Scientist: How does an antibody grip a patch where exposed hydrophobic side chains sit among arginines and histidines? It has to cover the greasy part without stranding the polar groups. That is the problem on YtxJ, a bacillithiol system redox-active protein from Flavobacteriia.

The target sequence: MKGVLPLTSVEELDKLDAHSNEGEGVLIYKHSTRCFISTMAERRLKDWDTGVLPIYYLDLLRYRDVSNEVSRRYGIQHQSPQLLWIKGGKCVEHTSHHGVSSEEIMDWMSHA

The starting Fv: VH: DVQLQESGPSLVKPSQTLSLTCSVTGDSITIDYWSWIRKFPGNRLEYMGYVDSDGGAFYNPSLKSRISITRDTSKNQYYLDLNSVTTEDTATYYCANYAGAYWGQGTLVTVSA VL: DIVLTQSPATLSVTPGNSVSLSCRASQSVGDDLHWYQQKSHESPRLLIKFANELESGIPSRFSGSGSGTDFTLSINSVETEDFGMYFCQQIYTMHPTFGGGTKLEIK

The predicted pose of the binder on its target:
């Protein structure tokens, strides 16, 4: 995926949380590089305009500790793959598995 | 390379539970989604369900009251339990990864009195 | 459930000729459609993923096309090892489904 921001540490998650106070917030995208469902999710996100809503990319196989902290901080049970909308330091929408898509983000924003 | 092998009984009586095991070698079951699929006489395939990379299970709605798919990560195995079987459950049962790239050889299960 | 309708049910062909197999979905599945081959006494074999991506190790005489609701598997110059069953599968929803299959047999 192009135009995404890497999320590789809890320090970067603190920066993400602050970034979520700007514009319409930010997205966290949890991806497993060896999982076919994550391949489907990535394909369904390929046309998303990261200028509209930035995406932080989290590699689940490398950064499990960061994934655990995302779940703890925002109170959302971990799923793989998973997409979370963080706005004002809170998770306002989330989806997982087959629900991870640009279409789902557009739906969220149309009802926000 | 990833290999899958089904094991379990070849004959089950009506009203009993059909229990199968899929043994996975060559990769950890925690990194992918894993499926059960069956083929009926007459060459009709039915997707029964899968377990995700975190152990969550998802089922064919037509089977939802009778099916359970679980896993044991320490044994690198996942399981099918199908309750209250009838002769209509006679089929060849396959385990496969979600993408369909790796399949077990299949095991014929006959449900008969 | 998304229903996949495959046609024809049986297709007879002389080796060397080309064929096309149809799969029609009851609603759009985007490009989330796979094609499988299954020969007698064998497990299914993935041929095409995501409507048109050839799986590694599959001969280039196989190809897939279509999107949405109408999909086609093409076999250019059928060989004797190609006879058997062909299934489409959608993976668009959380409940994947298979088509009813097309039997490819020697004419």
């Amino acid at each position: 995926m192009k135009g995404v921001l890497p999320l590789t540490s809890v320090e970067e998650l603190d920066k993400l949380d602050a970034h979520s106070n700007e514009g319409e917030g930010v997205l966290i995208y949890k991806h497993s590089t060896r999982c076919f469902i994550s391949t489907m999710a990535e394909r369904r996100l390929k046309d998303w305009d990261t200028g509209v809503l930035p995406i932080y990319y989290l590699d689940l196989l490398r950064y499990r500790d960061v994934s655990n902290e995302v779940s703890r901080r925002y109170g959302i049970q971990h799923q793989s793959p998973q997409l979370l909308w963080i706005k004002g330091g809170k998770c306002v929408e989330h989806t997982s598995h087959h629900g991870v898509s640009s279409e789902e983000i557009m739906d969220w924003m149309s009802h926000a | 390379d990833v290999q899958l092998q089904e094991s379990g009984p070849s004959l089950v009586k009506p009203s009993q539970t059909l229990s199968l095991t899929c043994s996975v070698t060559g990769d950890s079951i925690t990194i992918d989604y894993w499926s059960w699929i069956r083929k009926f006489p007459g060459n009709r395939l039915e997707y029964m369900g899968y377990v995700d990379s975190d152990g969550g299970a998802f089922y064919n709605p037509s089977l939802k009251s009778r099916i359970s798919i679980t896993r044991d990560t320490s044994k690198n195995q996942y399981y099918l339990d199908l309750n209250s079987v009838t002769t209509e459950d006679t089929a060849t049962y396959y385990c496969a990864n979600y993408a369909g790239a790796y399949w077990g050889q299949g095991t014929l299960v006959t449900v008969s009195a | 459930d998304i229903v996949l309708t495959q046609s024809p049910a049986t297709l007879s062909v002389t080796p060397g000729n080309s064929v096309s197999l149809s799969c029609r979905a009851s609603q759009s599945v985007g490009d989330d459609l796979h094609w499988y081959q299954q020969k007698s006494h064998e497990s299914p074999r993935l041929l095409i993923k995501f409507a048109n991506e050839l799986e590694s190790g599959i001969p280039s005489r196989f190809s897939g096309s279509g999107s949405g609701t109408d999909f086609t598997l093409s076999i250019n110059s059928v060989e004797t090892e190609d006879f058997g069953m062909y299934f489409c599968q959608q993976i668009y929803t959380m409940h994947p489904t298979f088509g009813g299959g097309t039997k490819l047999e020697i004419k």

Colleague: All structures and outcomes here are computed predictions, untested by experiment. Numbering is sequential along each chain, not by an antibody scheme. Binder residues carry VH or VL; the others are the target's. Each round is compared with the incumbent, the best design so far.

Scientist: Take VH isoleucine 31 to glutamate, in CDR-H1, where the isoleucine packs against Arg34. Is that a predicted gain of affinity?

Colleague: No, predicted affinity is about unchanged, and the incumbent stays. Glutamate keeps Arg34, reaches Leu61 and forms a salt bridge with Arg64, while VL His34 loses Phe36. The ion pair may only repay the cost of shedding water.

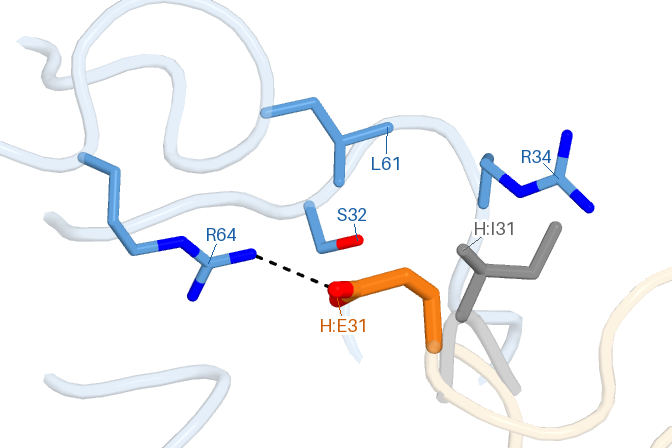
VH isoleucine 31 to glutamate near Arg34, Leu61 and Arg64, with the old side chain gray, the new orange and target residues blue. Throughout, dashed lines are the polar contacts of just the one model drawn; some don't hold up in repeat predictions, and the text doesn't count them.

Scientist: Next come VH aspartate 54 to histidine, VH tyrosine 98 to arginine, VL aspartate 32 to glutamine and VL tyrosine 92 to aspartate. VH Asp54 grazes the His78 loop, VH Tyr98 touches Phe36, Ile37 and His98, and both VL residues bond to Arg44. Weaker or stronger?

Colleague: Much weaker, the model predicts, with no reliable pose. Putting a charge beside Phe36 while removing a salt bridge could be costly, but no mutation is isolated.

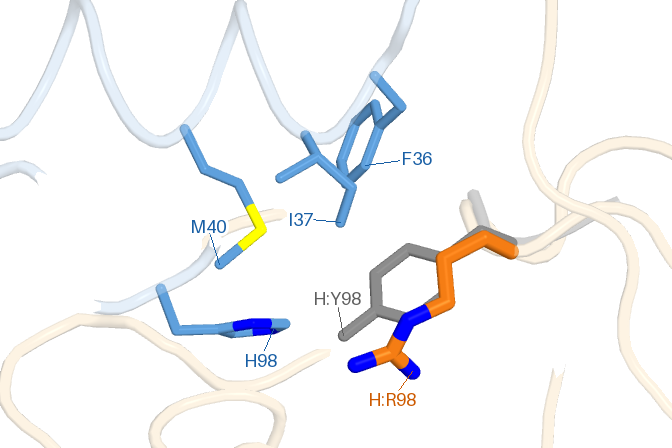
VH tyrosine 98 to arginine, overlaid on the earlier pose, with Phe36, Ile37, Met40 and His98.

Scientist: Is binding enhanced by VH isoleucine 31 to leucine, again against Arg34?

Colleague: No, predicted binding is essentially unaltered, so we keep the starting design. Leucine also packs on Arg34, and VL His34 again loses Phe36. The position seems tolerant.

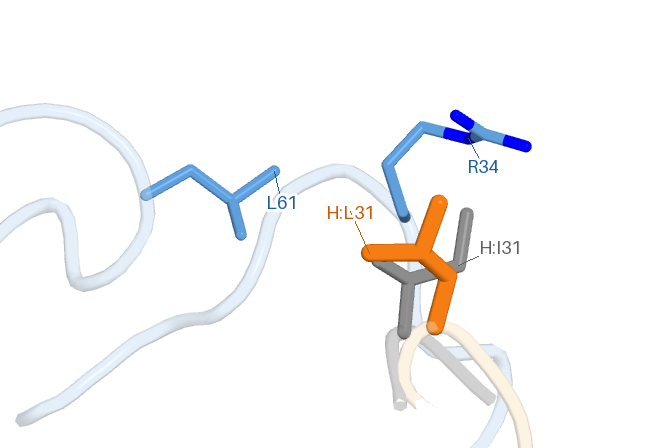
VH isoleucine 31 to leucine, with Arg34 and Leu61.

Scientist: Now combine VH isoleucine 31 to leucine, VH tyrosine 33 to phenylalanine, VH alanine 99 to glycine and VL methionine 94 to alanine. VH Tyr33 packs on Cys35, Ile37 and His97, hydrogen bonding to His97 and the Ser80 backbone. VH Ala99 touches Phe36, and VL Met94 touches His98. What happens to recognition?

Colleague: Predicted recognition improves greatly, and this becomes the incumbent. VH Phe33 keeps the packing without the hydrogen bonds, VH Leu31 adds Leu61, and the shortened residues scarcely reach the target. VH Asp32 gains a hydrogen bond to the Phe36 backbone. Trimming may let the loops settle, though the credit belongs to the set; leucine alone made little difference.

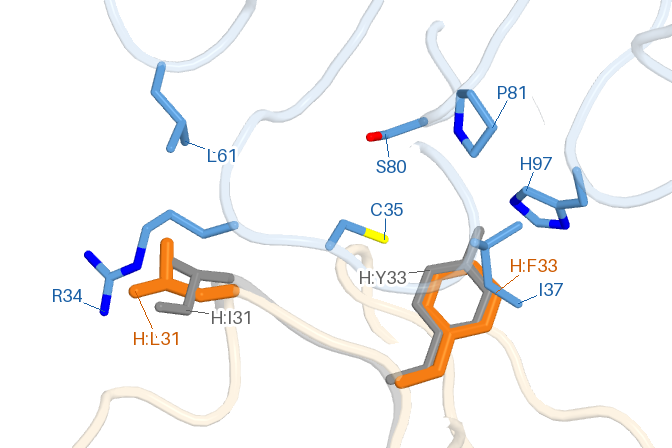
VH tyrosine 33 to phenylalanine and VH isoleucine 31 to leucine, with Arg34, Cys35, Ile37 and His97.

Scientist: In CDR-H2, take VH serine 53 to methionine and VH aspartate 54 to glutamate. The serine only brushes Ser80, and the aspartate His78, Gln79 and Ser80. Does binding rise?

Colleague: Yes, it rises in the prediction, and both carry forward. Methionine packs on Ser32, Cys35 and Ser80. Glutamate lies against His78 and Gln79 and hydrogen bonds to the Ser80 backbone. Longer side chains plausibly close a gap, although their shares are unknown.

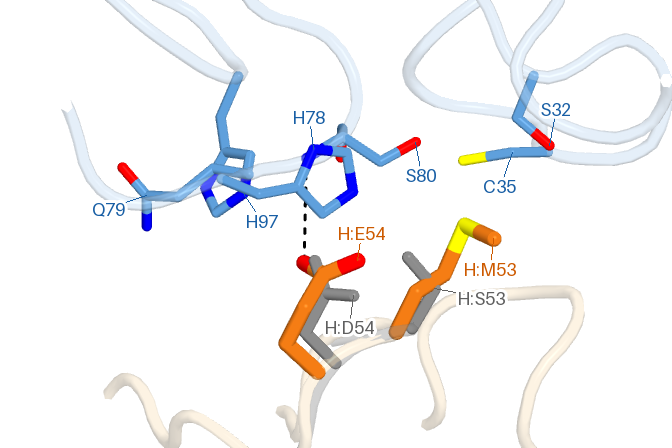
VH serine 53 to methionine and VH aspartate 54 to glutamate, with Ser32, Cys35, His78, Gln79 and Ser80.

Scientist: Is VH glutamate 54 to isoleucine, at that same contact with His78, Gln79 and Ser80, predicted to be the better binder?

Colleague: No, it is predicted far worse. Isoleucine hardly meets the loop and cannot accept the Ser80 hydrogen bond, and VH Asp32 loses its bond too. This spot probably wants a polar partner.

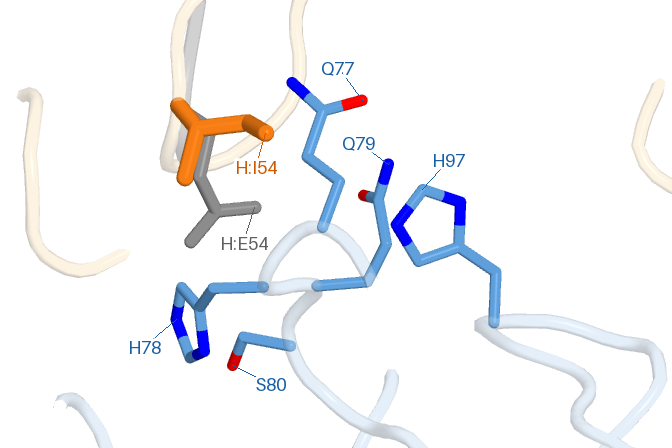
VH glutamate 54 to isoleucine, with Gln77, His78, Gln79 and Ser80.

Scientist: Consider VH aspartate 27 to tyrosine, VH aspartate 32 to glutamate, VH methionine 53 to phenylalanine and VL phenylalanine 50 to tryptophan. The aspartates bond to Arg34 and the Phe36 backbone respectively, the methionine sits by Cys35, and VL Phe50 covers Phe36, Thr39, Met40 and Arg43. Does affinity gain?

Colleague: No, predicted affinity drops sharply. VH Glu32 keeps its bond, but the Arg34 salt bridge goes, tryptophan loses Thr39, and VH Glu54 loses its Ser80 bond. The added bulk may disturb the fit.

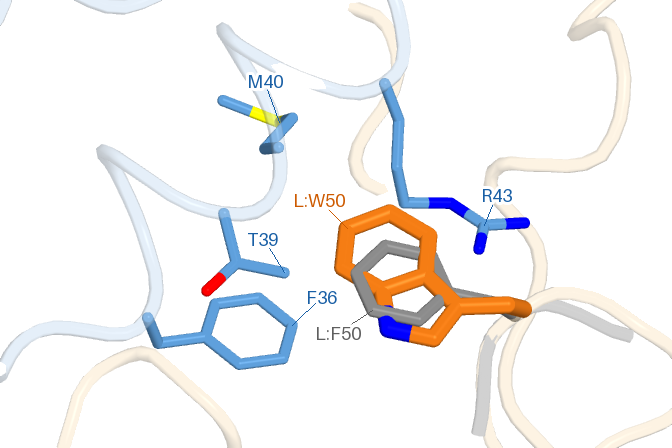
VL phenylalanine 50 to tryptophan, with Phe36, Thr39, Met40 and Arg43.

Scientist: Next are VH tyrosine 50 to isoleucine, VH aspartate 52 to arginine, VL isoleucine 91 to asparagine and VL tyrosine 92 to glutamate. In order, the originals skim His98, pack on His97, cover Phe36 and Met40, and bond to Arg44 through the backbone. Weaker or stronger?

Colleague: Most likely far weaker, by the prediction. VL Glu92 adds a salt bridge with Arg44, but VL Asn91 gives up Phe36, and both VH Asp32 and VH Glu54 lose their bonds to the target backbone. The new ion pair apparently cannot compensate.

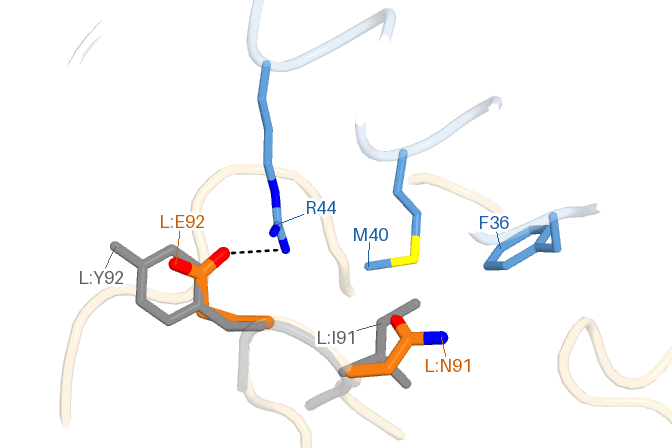
VL isoleucine 91 to asparagine and VL tyrosine 92 to glutamate, with Phe36, Met40 and Arg44.

Scientist: Is binding enhanced by VH leucine 31 to aspartate with VL isoleucine 91 to valine? The leucine rests on Arg34, the isoleucine on Phe36 and Met40.

Colleague: No, predicted binding is diminished. Aspartate pairs with Arg64, but valine holds Met40 without Phe36. Since glutamate was tolerated at VH 31, I suspect the shorter valine, though neither mutation is tested alone.

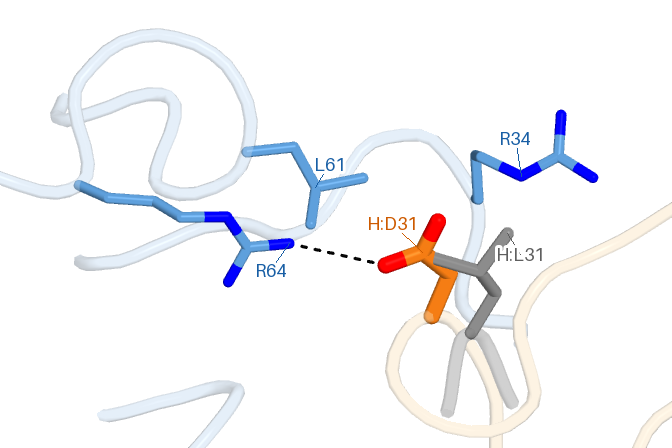
VH leucine 31 to aspartate, with Arg34, Leu61 and Arg64.

Scientist: How does VH phenylalanine 33 to serine affect recognition? That ring lies against Cys35, Ile37 and His97.

Colleague: Recognition suffers in the model. Serine only grazes Ile37, and VH Asp52 loses His97. VH Tyr50 picks up Ile37, but presumably cannot fill the space the ring leaves.

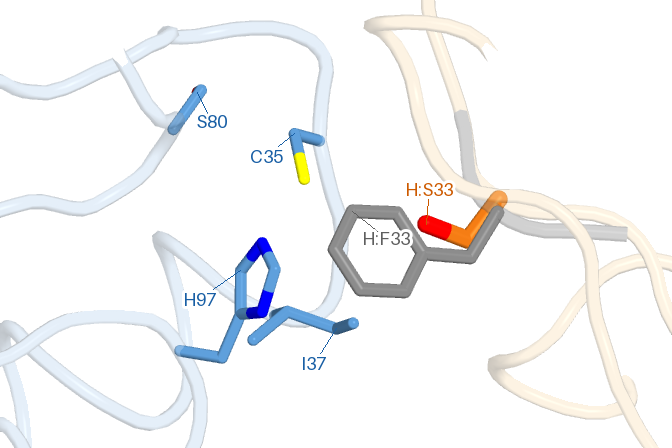
VH phenylalanine 33 to serine, with Cys35, Ile37 and His97.

Scientist: And VH phenylalanine 33 to tryptophan, among the same neighbours? Does binding rise?

Colleague: No, predicted binding falls. Tryptophan keeps Ile37 and His97 and reaches His98, but loses Cys35, and the VH Asp32 bond disappears. With smaller and larger both worse, the space seems sized for a single ring.

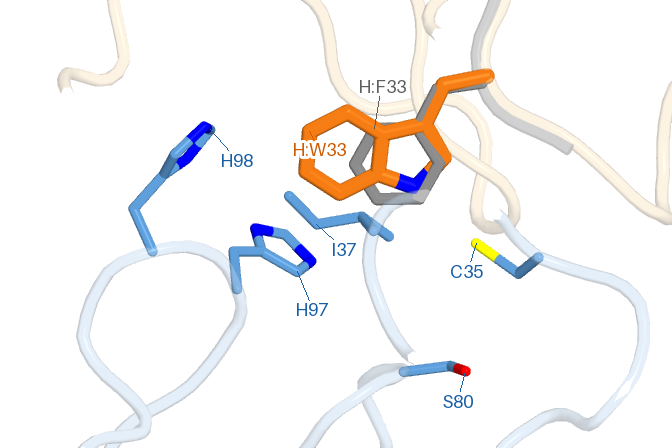
VH phenylalanine 33 to tryptophan, with Cys35, Ile37, His97 and His98.

Scientist: Take VH aspartate 27 to leucine, VL phenylalanine 50 to valine, VL tyrosine 92 to asparagine and VL threonine 93 to histidine. The first pairs with Arg34, the second spans the Phe36 helix, and the others use their backbones to bond to Arg44 and His98. A better binder?

Colleague: No, predicted much worse. The Arg34 salt bridge and that His98 bond vanish, and valine misses Thr39 and Met40. Any of these losses could contribute. VL Asn92 keeps the Arg44 bond, which needs no particular side chain.

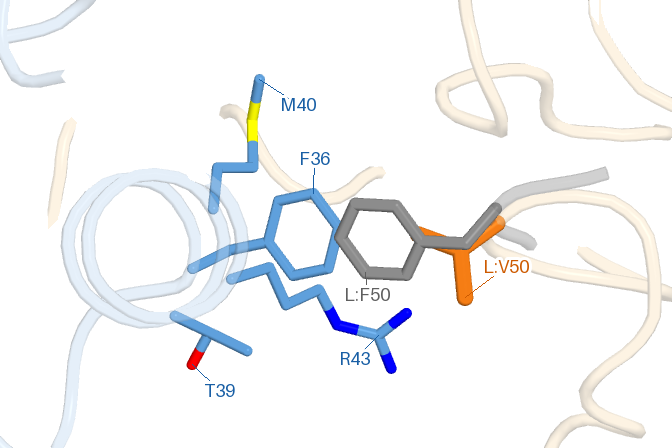
VL phenylalanine 50 to valine, with Phe36, Thr39, Met40 and Arg43.

Scientist: Is VH tyrosine 98 to tryptophan, in CDR-H3, a gain of affinity? The tyrosine packs on Phe36 and Ile37 and hydrogen bonds to His98.

Colleague: No, it reduces predicted affinity. Tryptophan adds packing on Met40 and His98 but gives up the hydrogen bond, and VL Ile91 loses Phe36. Tyrosine's size and hydroxyl probably suit this place better.

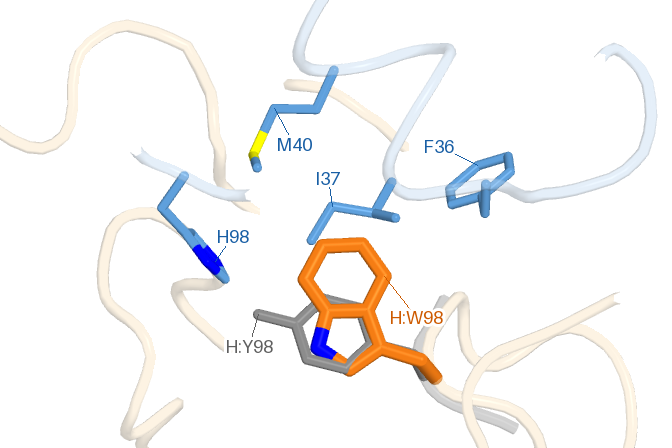
VH tyrosine 98 to tryptophan, with Phe36, Ile37, Met40 and His98.

Scientist: VL proline 96 to serine changes a CDR-L3 residue with no stable target contact. Weaker or stronger?

Colleague: Stronger, the model predicts, making this the incumbent. Serine has no stable contact either. VH Tyr50 now packs on His98, while VL Thr93 loses its bond there. The contacts don't explain the gain; perhaps the loop relaxes without proline.

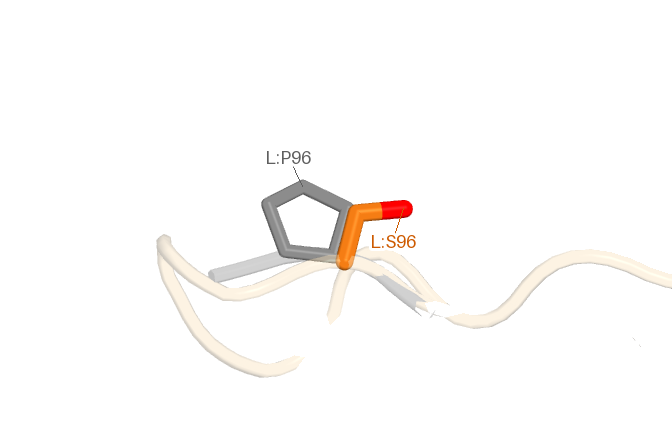
VL proline 96 to serine, with no target residue close enough to draw.

Scientist: Is binding enhanced by VH glutamate 54 to leucine? The glutamate now packs on His78 and Gln79 and hydrogen bonds to His78 and the Ser80 backbone.

Colleague: No, predicted binding is greatly diminished. Leucine retains the packing but makes neither hydrogen bond. Together with isoleucine, this suggests that the carboxylate matters more than filling the space.

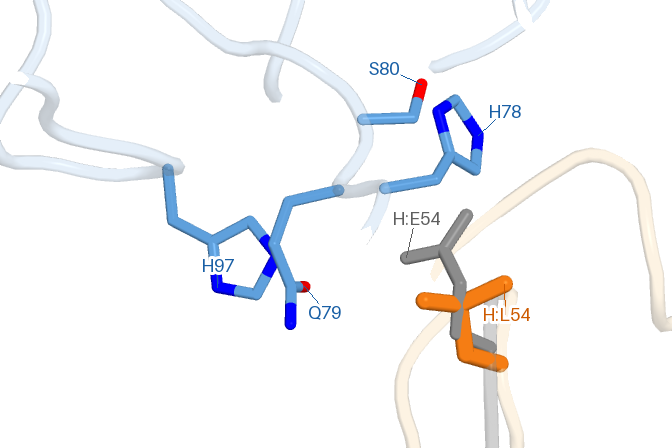
VH glutamate 54 to leucine, with His78, Gln79 and Ser80.

Scientist: What about recognition after VH aspartate 32 to leucine and VL aspartate 32 to serine? The VH residue bonds to the Phe36 backbone, and the VL residue pairs with Arg44.

Colleague: Predicted recognition suffers badly. Both interactions go, and the replacements scarcely touch the target. VL Tyr92 packs on Arg44, but that probably cannot substitute for a countercharge. The pair leaves the blame unassigned.

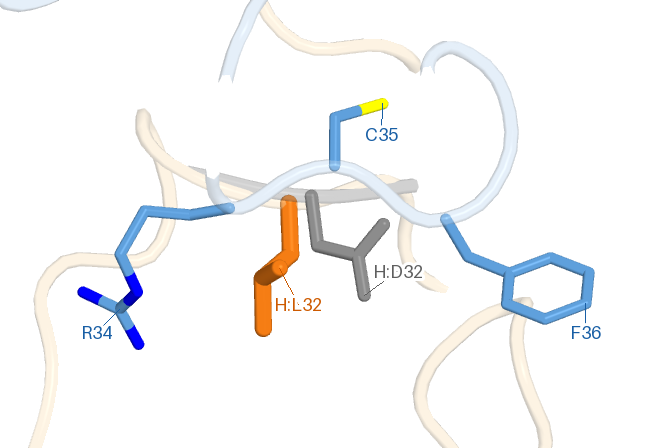
VH aspartate 32 to leucine, with Arg34, Cys35 and Phe36.

Scientist: Does binding rise after VL histidine 34 to lysine? In the incumbent, that CDR-L1 histidine packs on Phe36.

Colleague: Yes, predicted binding rises, and the mutation is kept. Lysine itself hardly touches Phe36, but framework residue VL Lys49 now packs there. VH Asp32 loses its hydrogen bond and VH Phe33 loses Cys35, so the contacts offer no clear explanation.

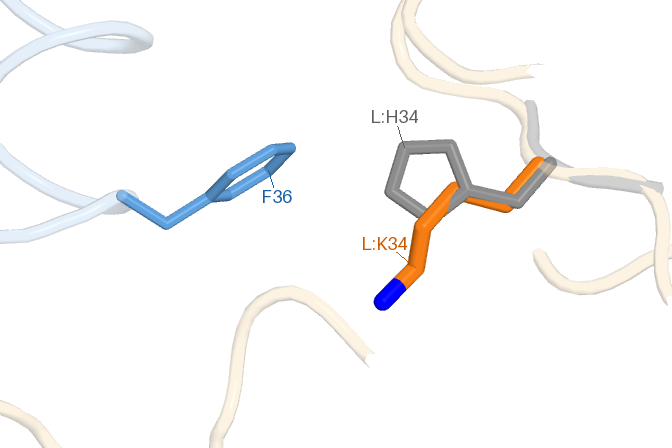
VL histidine 34 to lysine, with Phe36.

Scientist: Which design comes out best overall?

Colleague: That last one, predicted to bind far better than the start, with a confidently modelled interface. It carries VH Leu31, Phe33, Met53, Glu54 and Gly99, and VL Lys34, Ala94 and Ser96.

Its sequence: VH: DVQLQESGPSLVKPSQTLSLTCSVTGDSITLDFWSWIRKFPGNRLEYMGYVDMEGGAFYNPSLKSRISITRDTSKNQYYLDLNSVTTEDTATYYCANYGGAYWGQGTLVTVSA VL: DIVLTQSPATLSVTPGNSVSLSCRASQSVGDDLKWYQQKSHESPRLLIKFANELESGIPSRFSGSGSGTDFTLSINSVETEDFGMYFCQQIYTAHSTFGGGTKLEIK

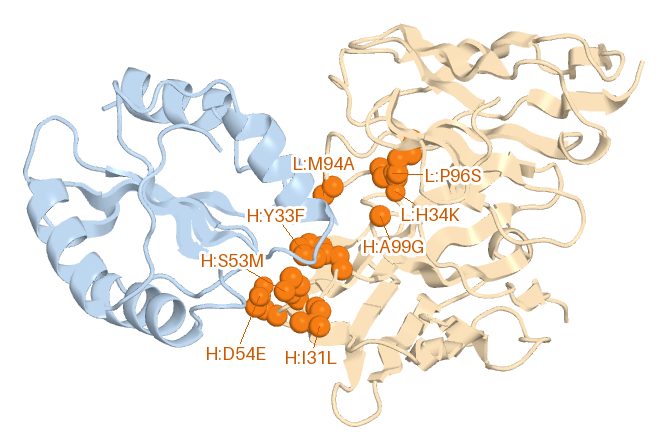
The final complex, target pale blue and binder pale orange, with side chains that differ from the start as orange spheres.

Scientist: So what does this target want from a binder?

Colleague: The predictions favor a fitted hydrophobic centre with polar partners around it. VH Tyr98, VL Phe50 and VL Ile91 surround Phe36, while VH Phe33 covers Ile37 and His97. VH 54 wants glutamate to hydrogen bond with the His78 to Ser80 loop, with methionine alongside at VH 53.

The favored designs also keep acids opposite the arginines: VH Asp27 for Arg34, VL Asp31 and Glu53 for Arg43, and VL Asp32 for Arg44, though none is tested alone. VH 31 is tolerant, and reaching Arg64 from there brings no evident benefit. Serine at VL 96 and lysine at VL 34 help, seemingly indirectly.

The predictions argue against tryptophan at VH 33 or 98, a tiny residue at VH 33, aliphatic side chains at VH 54, and combinations that strip away the existing salt bridges.